Editing an antibody Fv against a Xanthomonas LprI family protein

The target was a lysozyme inhibitor LprI family protein from Xanthomonas: MDLATTAQSNACWTKEVAQSQAHLNDYLQAARTRALTDFGLSADAFDAAQAAWRTYSERQCGNVRVLWGTASVALAKAASCRVDLNDQRSHDLWKSYLTYADRTPSIMPEPALRSGK

The starting Fv, numbered sequentially along its heavy (H:) and light (L:) chains, was: VH: EVQLVESGGGVVQPGRSLRLSCAASGFTETILESHWVRQAPGKGLEWVAVIGNSGGIIYYADSVKGRFTISRDNSKSTLYLQMNNLRAEDTAVYYCARGGLPLRRRRGGPLYYREYWGQGTLVTVSS VL: QSVLTQPPSVSAAPGQKVTISCSGSSSIIDDYIVSWYQQLPGTAPKLLIYDNSNRPSGIPDRFSGSKSGTSATLGITGLQTGDEADYYCGTYDSKNGRLVFGGGTKLTVL

Computed backbone of the complex, before any changes:
Amino acid sequence: MDLATTAQSNACWTKEVAQSQAHLNDYLQAARTRALTDFGLSADAFDAAQAAWRTYSERQCGNVRVLWGTASVALAKAASCRVDLNDQRSHDLWKSYLTYADRTPSIMPEPALRSGK
Amino acid sequence: EVQLVESGGGVVQPGRSLRLSCAASGFTETILESHWVRQAPGKGLEWVAVIGNSGGIIYYADSVKGRFTISRDNSKSTLYLQMNNLRAEDTAVYYCARGGLPLRRRRGGPLYYREYWGQGTLVTVSS
Amino acid sequence: QSVLTQPPSVSAAPGQKVTISCSGSSSIIDDYIVSWYQQLPGTAPKLLIYDNSNRPSGIPDRFSGSKSGTSATLGITGLQTGDEADYYCGTYDSKNGRLVFGGGTKLTVL
Repeated sequence: MDLATTAQSNACWTKEVAQSQAHLNDYLQAARTRALTDFGLSADAFDAAQAAWRTYSERQCGNVRVLWGTASVALAKAASCRVDLNDQRSHDLWKSYLTYADRTPSIMPEPALRSGK
Repeated sequence: EVQLVESGGGVVQPGRSLRLSCAASGFTETILESHWVRQAPGKGLEWVAVIGNSGGIIYYADSVKGRFTISRDNSKSTLYLQMNNLRAEDTAVYYCARGGLPLRRRRGGPLYYREYWGQGTLVTVSS
Repeated sequence: QSVLTQPPSVSAAPGQKVTISCSGSSSIIDDYIVSWYQQLPGTAPKLLIYDNSNRPSGIPDRFSGSKSGTSATLGITGLQTGDEADYYCGTYDSKNGRLVFGGGTKLTVL
């Protein structure tokens, strides 16, 4: 990875945030489907938990941006926070909804945790 | 009703590129994964690639990694396979396939599952 | 070489019963969910059995699936000439995010 300037670093992080969000969206759609069809969870209950997580993640990464203020790396730190929280959420959804208690392989691959920290 | 239609196949020389398309229509349910599967003449089925509905999950067979790119455009309900640096061993009928989760119910009981395949498009790579 | 092994061909007369086996390592067959596909001559594959033994809507009950130990089995009773096709077993390898197919079995109805 060649991150020679702040502008190049920010463009790379924008792409990484978008990719982590798409990754989370795929796991979210699968987890929601399983939760409603197999576990009998209501759509309201599932969606409320995700909305609470989204609110938490926005506030947490907003605080990270404030901590770095006007530093040249502030956007990269906030983006790294976003990627980490998205990846953690994908893994939590996988573990909670997309695995089985027996030896049956999981419904989807175990999400990798990214190294953007 | 539900249709998957592949296009973009043809005869090309080794080292060249092709882009396959798979247009979907008639779907009323959310499809979670889309796949490309190929079958060389007289041979069995070989999985090629998968993409999730939001484009976040992507995997390739080892035989095509670095040469093929799967993508999608949800506004056009279309799946793509960009095939670069084609080789003779890539000669095959290419199918697209779409389906929901391959669920095994925790408690057992009937599970409705649907899987759809296109008719295929032929790619011939020869000099 | 395919991870899932099938006999290359089987045959039987109309009205009879056949079975088609699909073998793999104990960790693959025992742990993984098996599907079966029918491919009639000149056509795309069609899902015949999913989740080891379930039939999609529209598949007649003379097609059955089972799994035991290192082997999965497709059973076809009341054979018809229209059953002459290639049959594939498959599994979703979620650890590697891929579909894995057996080598296929050609069924001839004599």

All structures and outcomes here were computed, and none reflects a measured affinity.

The first mutant changed H:threonine 30 and H:glutamate 33 to phenylalanine. Neither CDR-H1 residue had touched the target consistently. The pair was predicted to be helpful and became the baseline. H:Phe30 rested against target Gln29 and H:Phe33 against target Met108. The rings probably buried surface that the polar side chains had left open, though their contributions could not be separated.

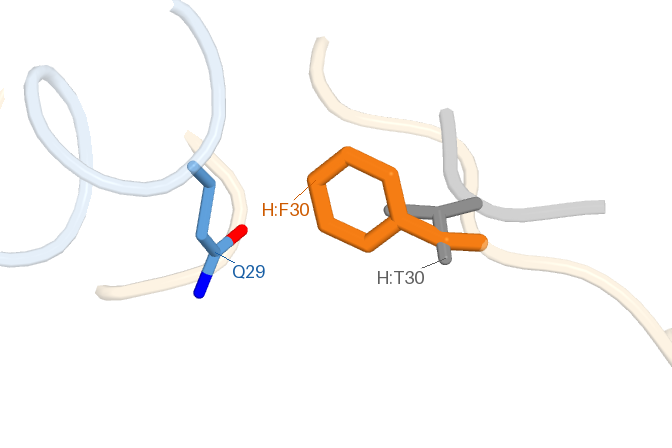
H:threonine 30 to phenylalanine beside target Gln29, with the old side chain gray, the new one orange and the target blue. In every panel, a dashed line is a polar contact in that particular model; the text follows the consensus of the predictions, so the two can differ.

The second mutant changed H:glycine 56 to tryptophan in CDR-H2 and H:leucine 111 to tyrosine in CDR-H3. The glycine backbone had hydrogen-bonded to target Asp26, and the leucine had touched target Thr37. The calculation strongly disfavored the mutant and could not place it reliably. Tryptophan may have crowded the loop around Asp26, but the tyrosine could also have been responsible.

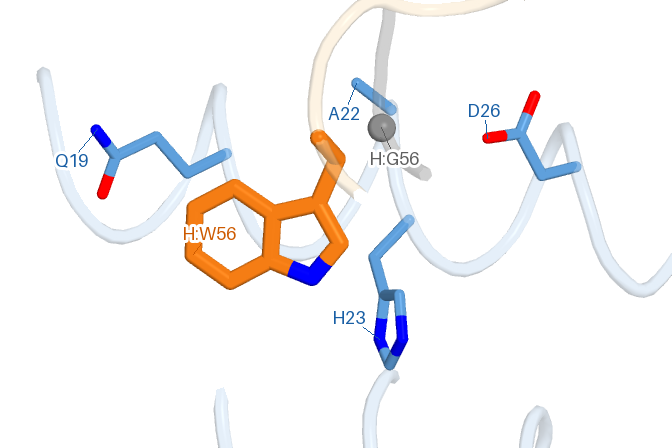
H:glycine 56 to tryptophan, with target Gln19, Ala22, His23 and Asp26.

Next came H:isoleucine 57 to leucine and L:glycine 97 to tyrosine. The isoleucine had lain against target Asp26, Tyr27 and Met108, while the CDR-L3 glycine had grazed target Pro109. The edits were predicted to diminish binding and were dropped. H:Leu57 traded Met108 for target His23, and L:Tyr97 met Pro109 as H:Tyr59 lost it. Isoleucine's branching may have fitted better, or the new ring may have displaced a useful contact.

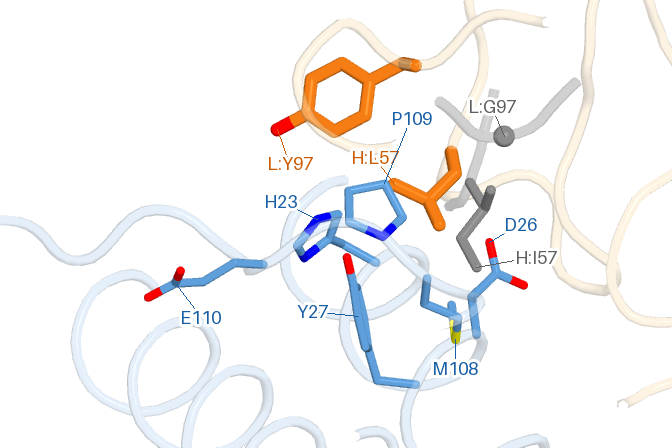
H:isoleucine 57 to leucine and L:glycine 97 to tyrosine, with target His23, Asp26, Tyr27, Met108 and Pro109.

The fourth mutant changed H:asparagine 53 to lysine and L:lysine 95 to isoleucine. The asparagine backbone had bonded to target Asp26, and the CDR-L3 lysine had brushed target Ser106 and Pro109. The pair was predicted to be harmless but no improvement, so the baseline stood. H:Lys53 kept the hydrogen bond, and L:Ile95 touched target Pro105. A bond made by the backbone could presumably survive a change of side chain.

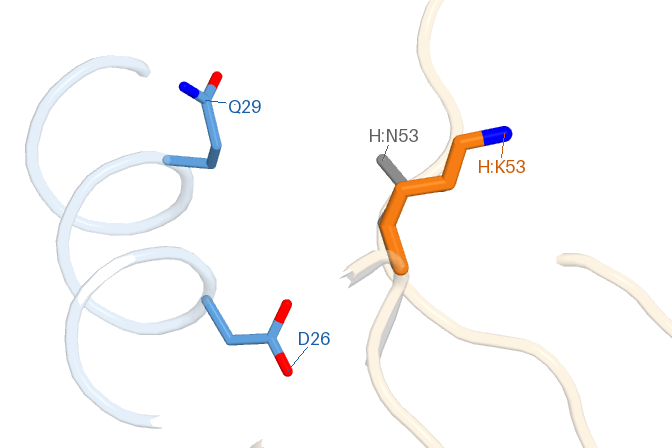
H:asparagine 53 to lysine, with target Asp26 and Gln29.

The fifth mutant took H:leucine 32 to methionine and H:glycine 52 to glutamate. The leucine had contacted target Ala30, and the glycine had been just within reach of target Asp26. A much weaker binder was expected, and the edits were discarded. No dependable pose emerged. One plausible cause was a bulky, negatively charged side chain forced next to Asp26.

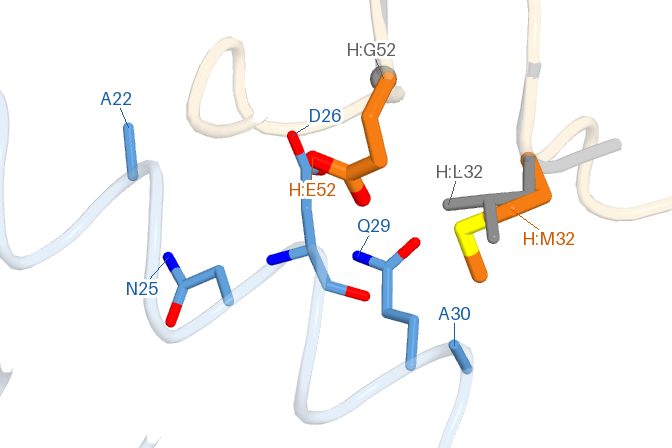
H:leucine 32 to methionine and H:glycine 52 to glutamate, laid onto the earlier pose, with target Asp26, Gln29 and Ala30.

The sixth mutant changed H:serine 54 to arginine and L:serine 94 to tyrosine. H:Ser54 had touched target Ala22 and hydrogen-bonded to target Asp26 and Gln29. L:Ser94 had bonded to the backbone of target Ser106 and touched target Ile107. The calculation disfavored the pair. H:Arg54 lay along the helix, keeping its backbone bond to Asp26 but losing the bond to Gln29, while L:Tyr94 contacted target Pro105 instead of its old partners. Extra bulk apparently did not repay the lost hydrogen bonds.

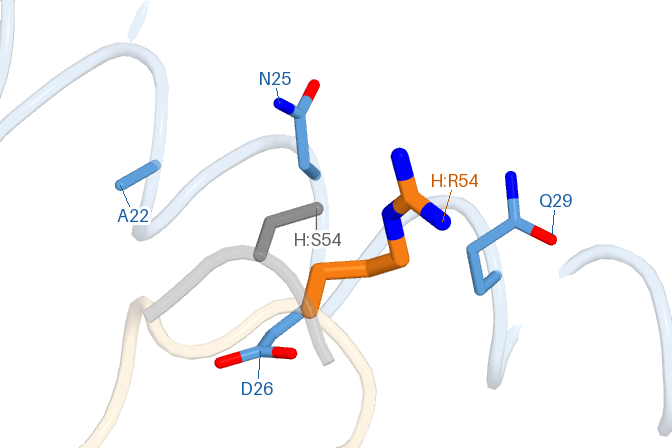
H:serine 54 to arginine, with target Ala22, Asn25, Asp26 and Gln29.

H:leucine 32 to methionine then returned alongside H:leucine 101 to valine in CDR-H3. Both leucines had touched target Ala30, and H:Leu101 had also reached target Ile107 and Met108. Predicted binding was about unchanged, and neither edit was kept. H:Met32 moved to target Asp26, and H:Val101 retained only Ala30. Both positions seemed to accept other hydrophobic residues, which made the glutamate the likelier problem in the fifth mutant.

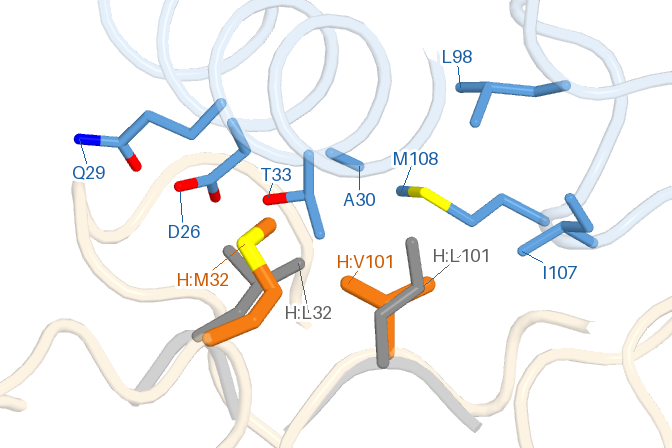
H:leucine 101 to valine and H:leucine 32 to methionine, with target Asp26, Ala30, Ile107 and Met108.

The eighth mutant changed H:leucine 103 to asparagine and L:serine 94 to isoleucine. The CDR-H3 leucine had leaned on target Arg34 and Ile107, and the serine had bonded to target Ser106. These edits were predicted to be very harmful. H:Asn103 only skimmed target Thr37 and Asp38, while L:Ile94 touched target Pro105 and Ser106 without a hydrogen bond. Losing nonpolar contact at one site and a hydroxyl at the other could both have mattered.

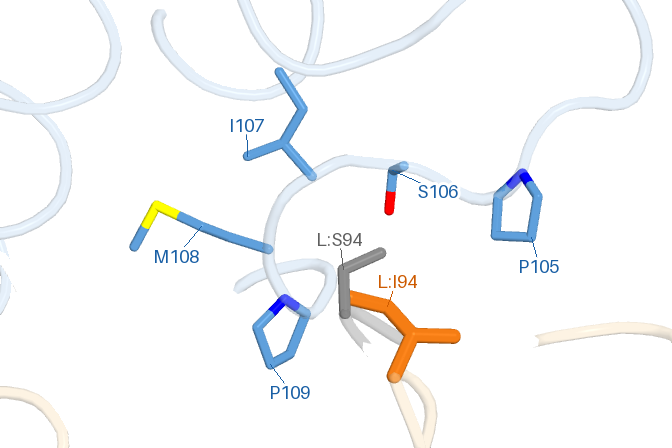
L:serine 94 to isoleucine, with target Pro105 through Pro109.

The ninth mutant changed H:serine 54 to glutamine and H:isoleucine 57 to tryptophan. Both had held target Asp26 through their backbones, with the serine also bonding to target Gln29 and the isoleucine touching target Tyr27 and Met108. The result was expected to be a weaker binder. H:Gln54 still touched Gln29 but no longer bonded to it. H:Trp57 gained target His23 and Pro109 but left Met108. Earlier replacements had shown the same losses, suggesting that the original residues suited these sites.

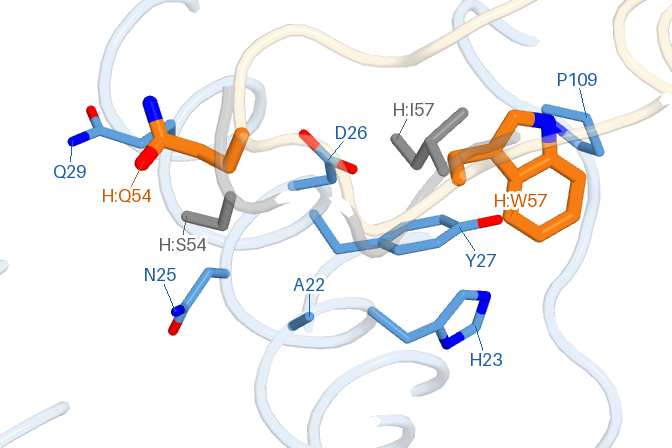
H:isoleucine 57 to tryptophan and H:serine 54 to glutamine, with target His23, Asp26, Tyr27, Gln29 and Pro109.

The tenth mutant took H:phenylalanine 30 to leucine and H:proline 102 to alanine. The ring had rested on target Gln29, and the CDR-H3 proline had lacked a regular partner. The pair was predicted to be harmful. H:Leu30 still reached Gln29 and H:Ala102 found no partner, but H:Leu101 lost target Ala30 and H:Leu103 lost target Arg34. The proline may have held its neighbors in position, although the missing ring could also have counted.

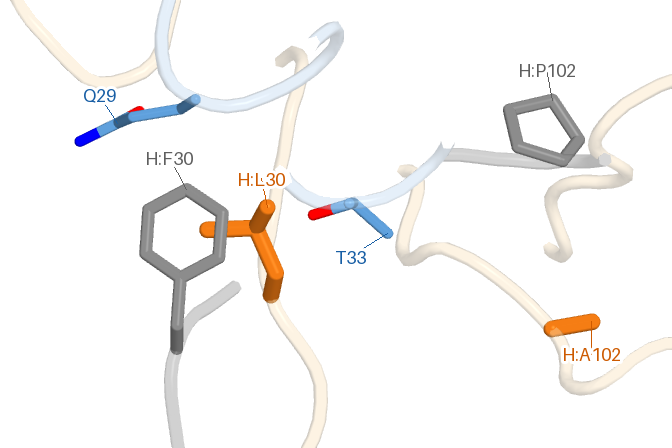
H:phenylalanine 30 to leucine and H:proline 102 to alanine, with target Gln29 and Thr33.

In CDR-L3, the next mutant changed L:tyrosine 92 to phenylalanine and L:glycine 97 to alanine. These had made only glancing contact with target Ile107 and Pro109, respectively. The edits were predicted to boost binding and joined the baseline. L:Phe92 remained marginal, L:Ala97 settled against Pro109, and H:Leu32 shifted from target Ala30 to Met108. A methyl group may have filled a small gap better than the earlier tyrosine had, though removing the hydroxyl of L:Tyr92 might also have helped.

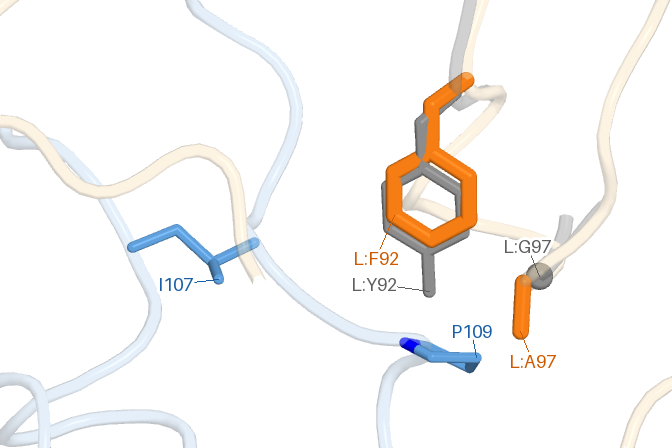
L:glycine 97 to alanine and L:tyrosine 92 to phenylalanine, with target Ile107 and Pro109.

The twelfth mutant changed L:aspartate 31 to serine and L:tyrosine 32 to glutamate in CDR-L1. Both had touched target Pro105, and the aspartate had formed a salt bridge with target Arg103. The calculation disfavored this mutant. L:Ser31 kept Pro105 but lost the salt bridge, and L:Glu32 hardly reached the proline. The charge pair, the aromatic contact or both had probably been useful.

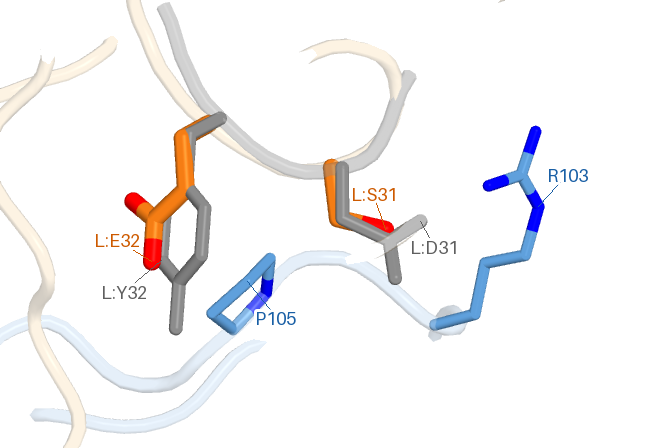
L:aspartate 31 to serine and L:tyrosine 32 to glutamate, with target Arg103 and Pro105.

Another mutant changed L:serine 94 to isoleucine and L:lysine 95 to tyrosine. The serine had bonded to target Ser106 and touched Ile107, while the lysine had skirted the same target loop. Binding was predicted to diminish sharply. L:Ile94 lay against target Met108 and Pro109, and L:Tyr95 made no lasting contact. Every replacement of L:Ser94 had now lost the Ser106 bond and been disfavored, which implicated its hydroxyl, although it had never been edited alone.

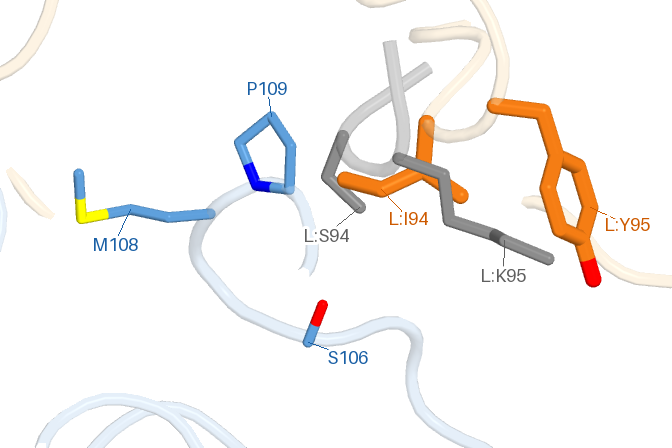
L:serine 94 to isoleucine and L:lysine 95 to tyrosine, with the old binder laid onto the new pose beside target Ser106, Met108 and Pro109.

The fourteenth mutant changed H:glycine 99 to glutamine and H:tyrosine 112 to asparagine. Neither CDR-H3 residue had engaged the target consistently. The calculation favored the pair, and it entered the baseline. The new residues did not engage it either. Elsewhere, H:Phe30 spread onto target Ala30 and Thr33, while H:Tyr59 lost target Pro109. The contacts did not explain the gain, which may have come from altered loop shape.

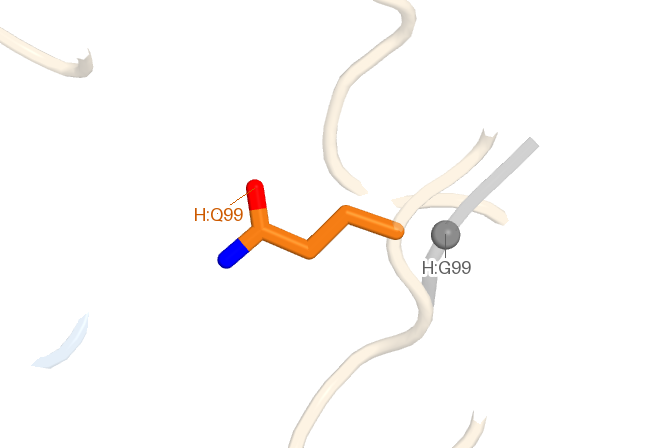
H:glycine 99 to glutamine, with no target residue near enough to draw.

The fifteenth mutant took H:leucine 32 to valine and H:tyrosine 59 to isoleucine. The leucine had touched target Met108, and the CDR-H2 tyrosine had grazed target Pro109. The edits were predicted to be harmless, without benefit, and were not kept. H:Val32 retained Met108, and H:Ile59 had no regular contact. A smaller hydrophobic residue apparently sufficed beside Met108, and the tyrosine seemed dispensable by this stage.

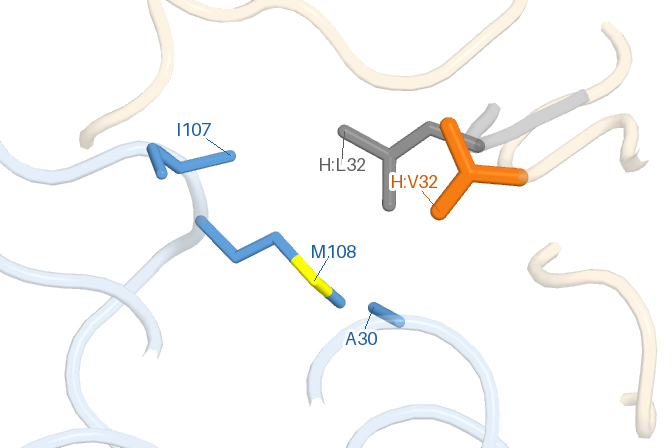
H:leucine 32 to valine, with target Ala30, Ile107 and Met108.

The best design was the fourteenth mutant, carrying H:Phe30, H:Phe33, H:Gln99, H:Asn112, L:Phe92 and L:Ala97. It was expected to be a much stronger binder than the starting Fv, and its sequence was: VH: EVQLVESGGGVVQPGRSLRLSCAASGFTEFILFSHWVRQAPGKGLEWVAVIGNSGGIIYYADSVKGRFTISRDNSKSTLYLQMNNLRAEDTAVYYCARQGLPLRRRRGGPLNYREYWGQGTLVTVSS VL: QSVLTQPPSVSAAPGQKVTISCSGSSSIIDDYIVSWYQQLPGTAPKLLIYDNSNRPSGIPDRFSGSKSGTSATLGITGLQTGDEADYYCGTFDSKNARLVFGGGTKLTVL

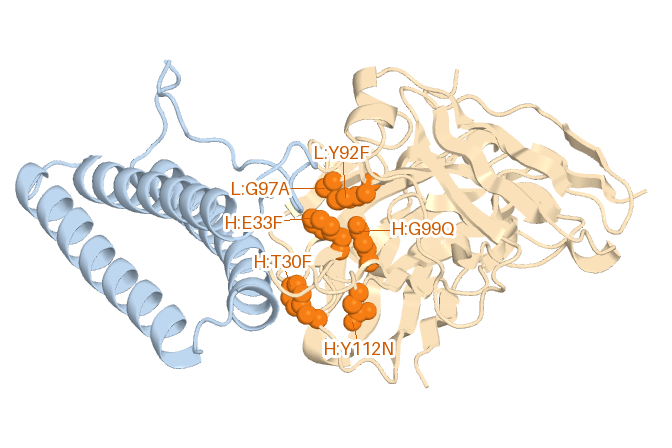
The final complex, with the target pale blue, the binder pale orange and side chains that differ from the start as orange spheres.

Overall, the predictions favored a binder that held both the target helix from Asn25 to Asp38 and the target loop from Arg103 to Pro109, though paired edits left individual preferences uncertain. Along the helix, they favored CDR-H2 backbone bonds to Asp26, a small polar H:Ser54 bonding to Gln29, a branched H:Ile57 beside Tyr27, an aromatic H:Phe30, and a hydrophobic H:Leu103 next to a rigid H:Pro102. Along the loop, they favored an acidic L:Asp31 opposite Arg103, rings at L:Tyr32 and H:Phe33 against Pro105 and Met108, the L:Ser94 hydroxyl at Ser106, and a small L:Ala97 against Pro109. Hydrophobic swaps at H:Leu32 and H:Leu101 appeared tolerable. The calculation disfavored mutants that put large residues in place of H:Gly52 or H:Gly56, exchanged the hydrogen-bonding serines for bulk, replaced H:Ile57, made H:Leu103 polar or removed the salt bridge to target Arg103.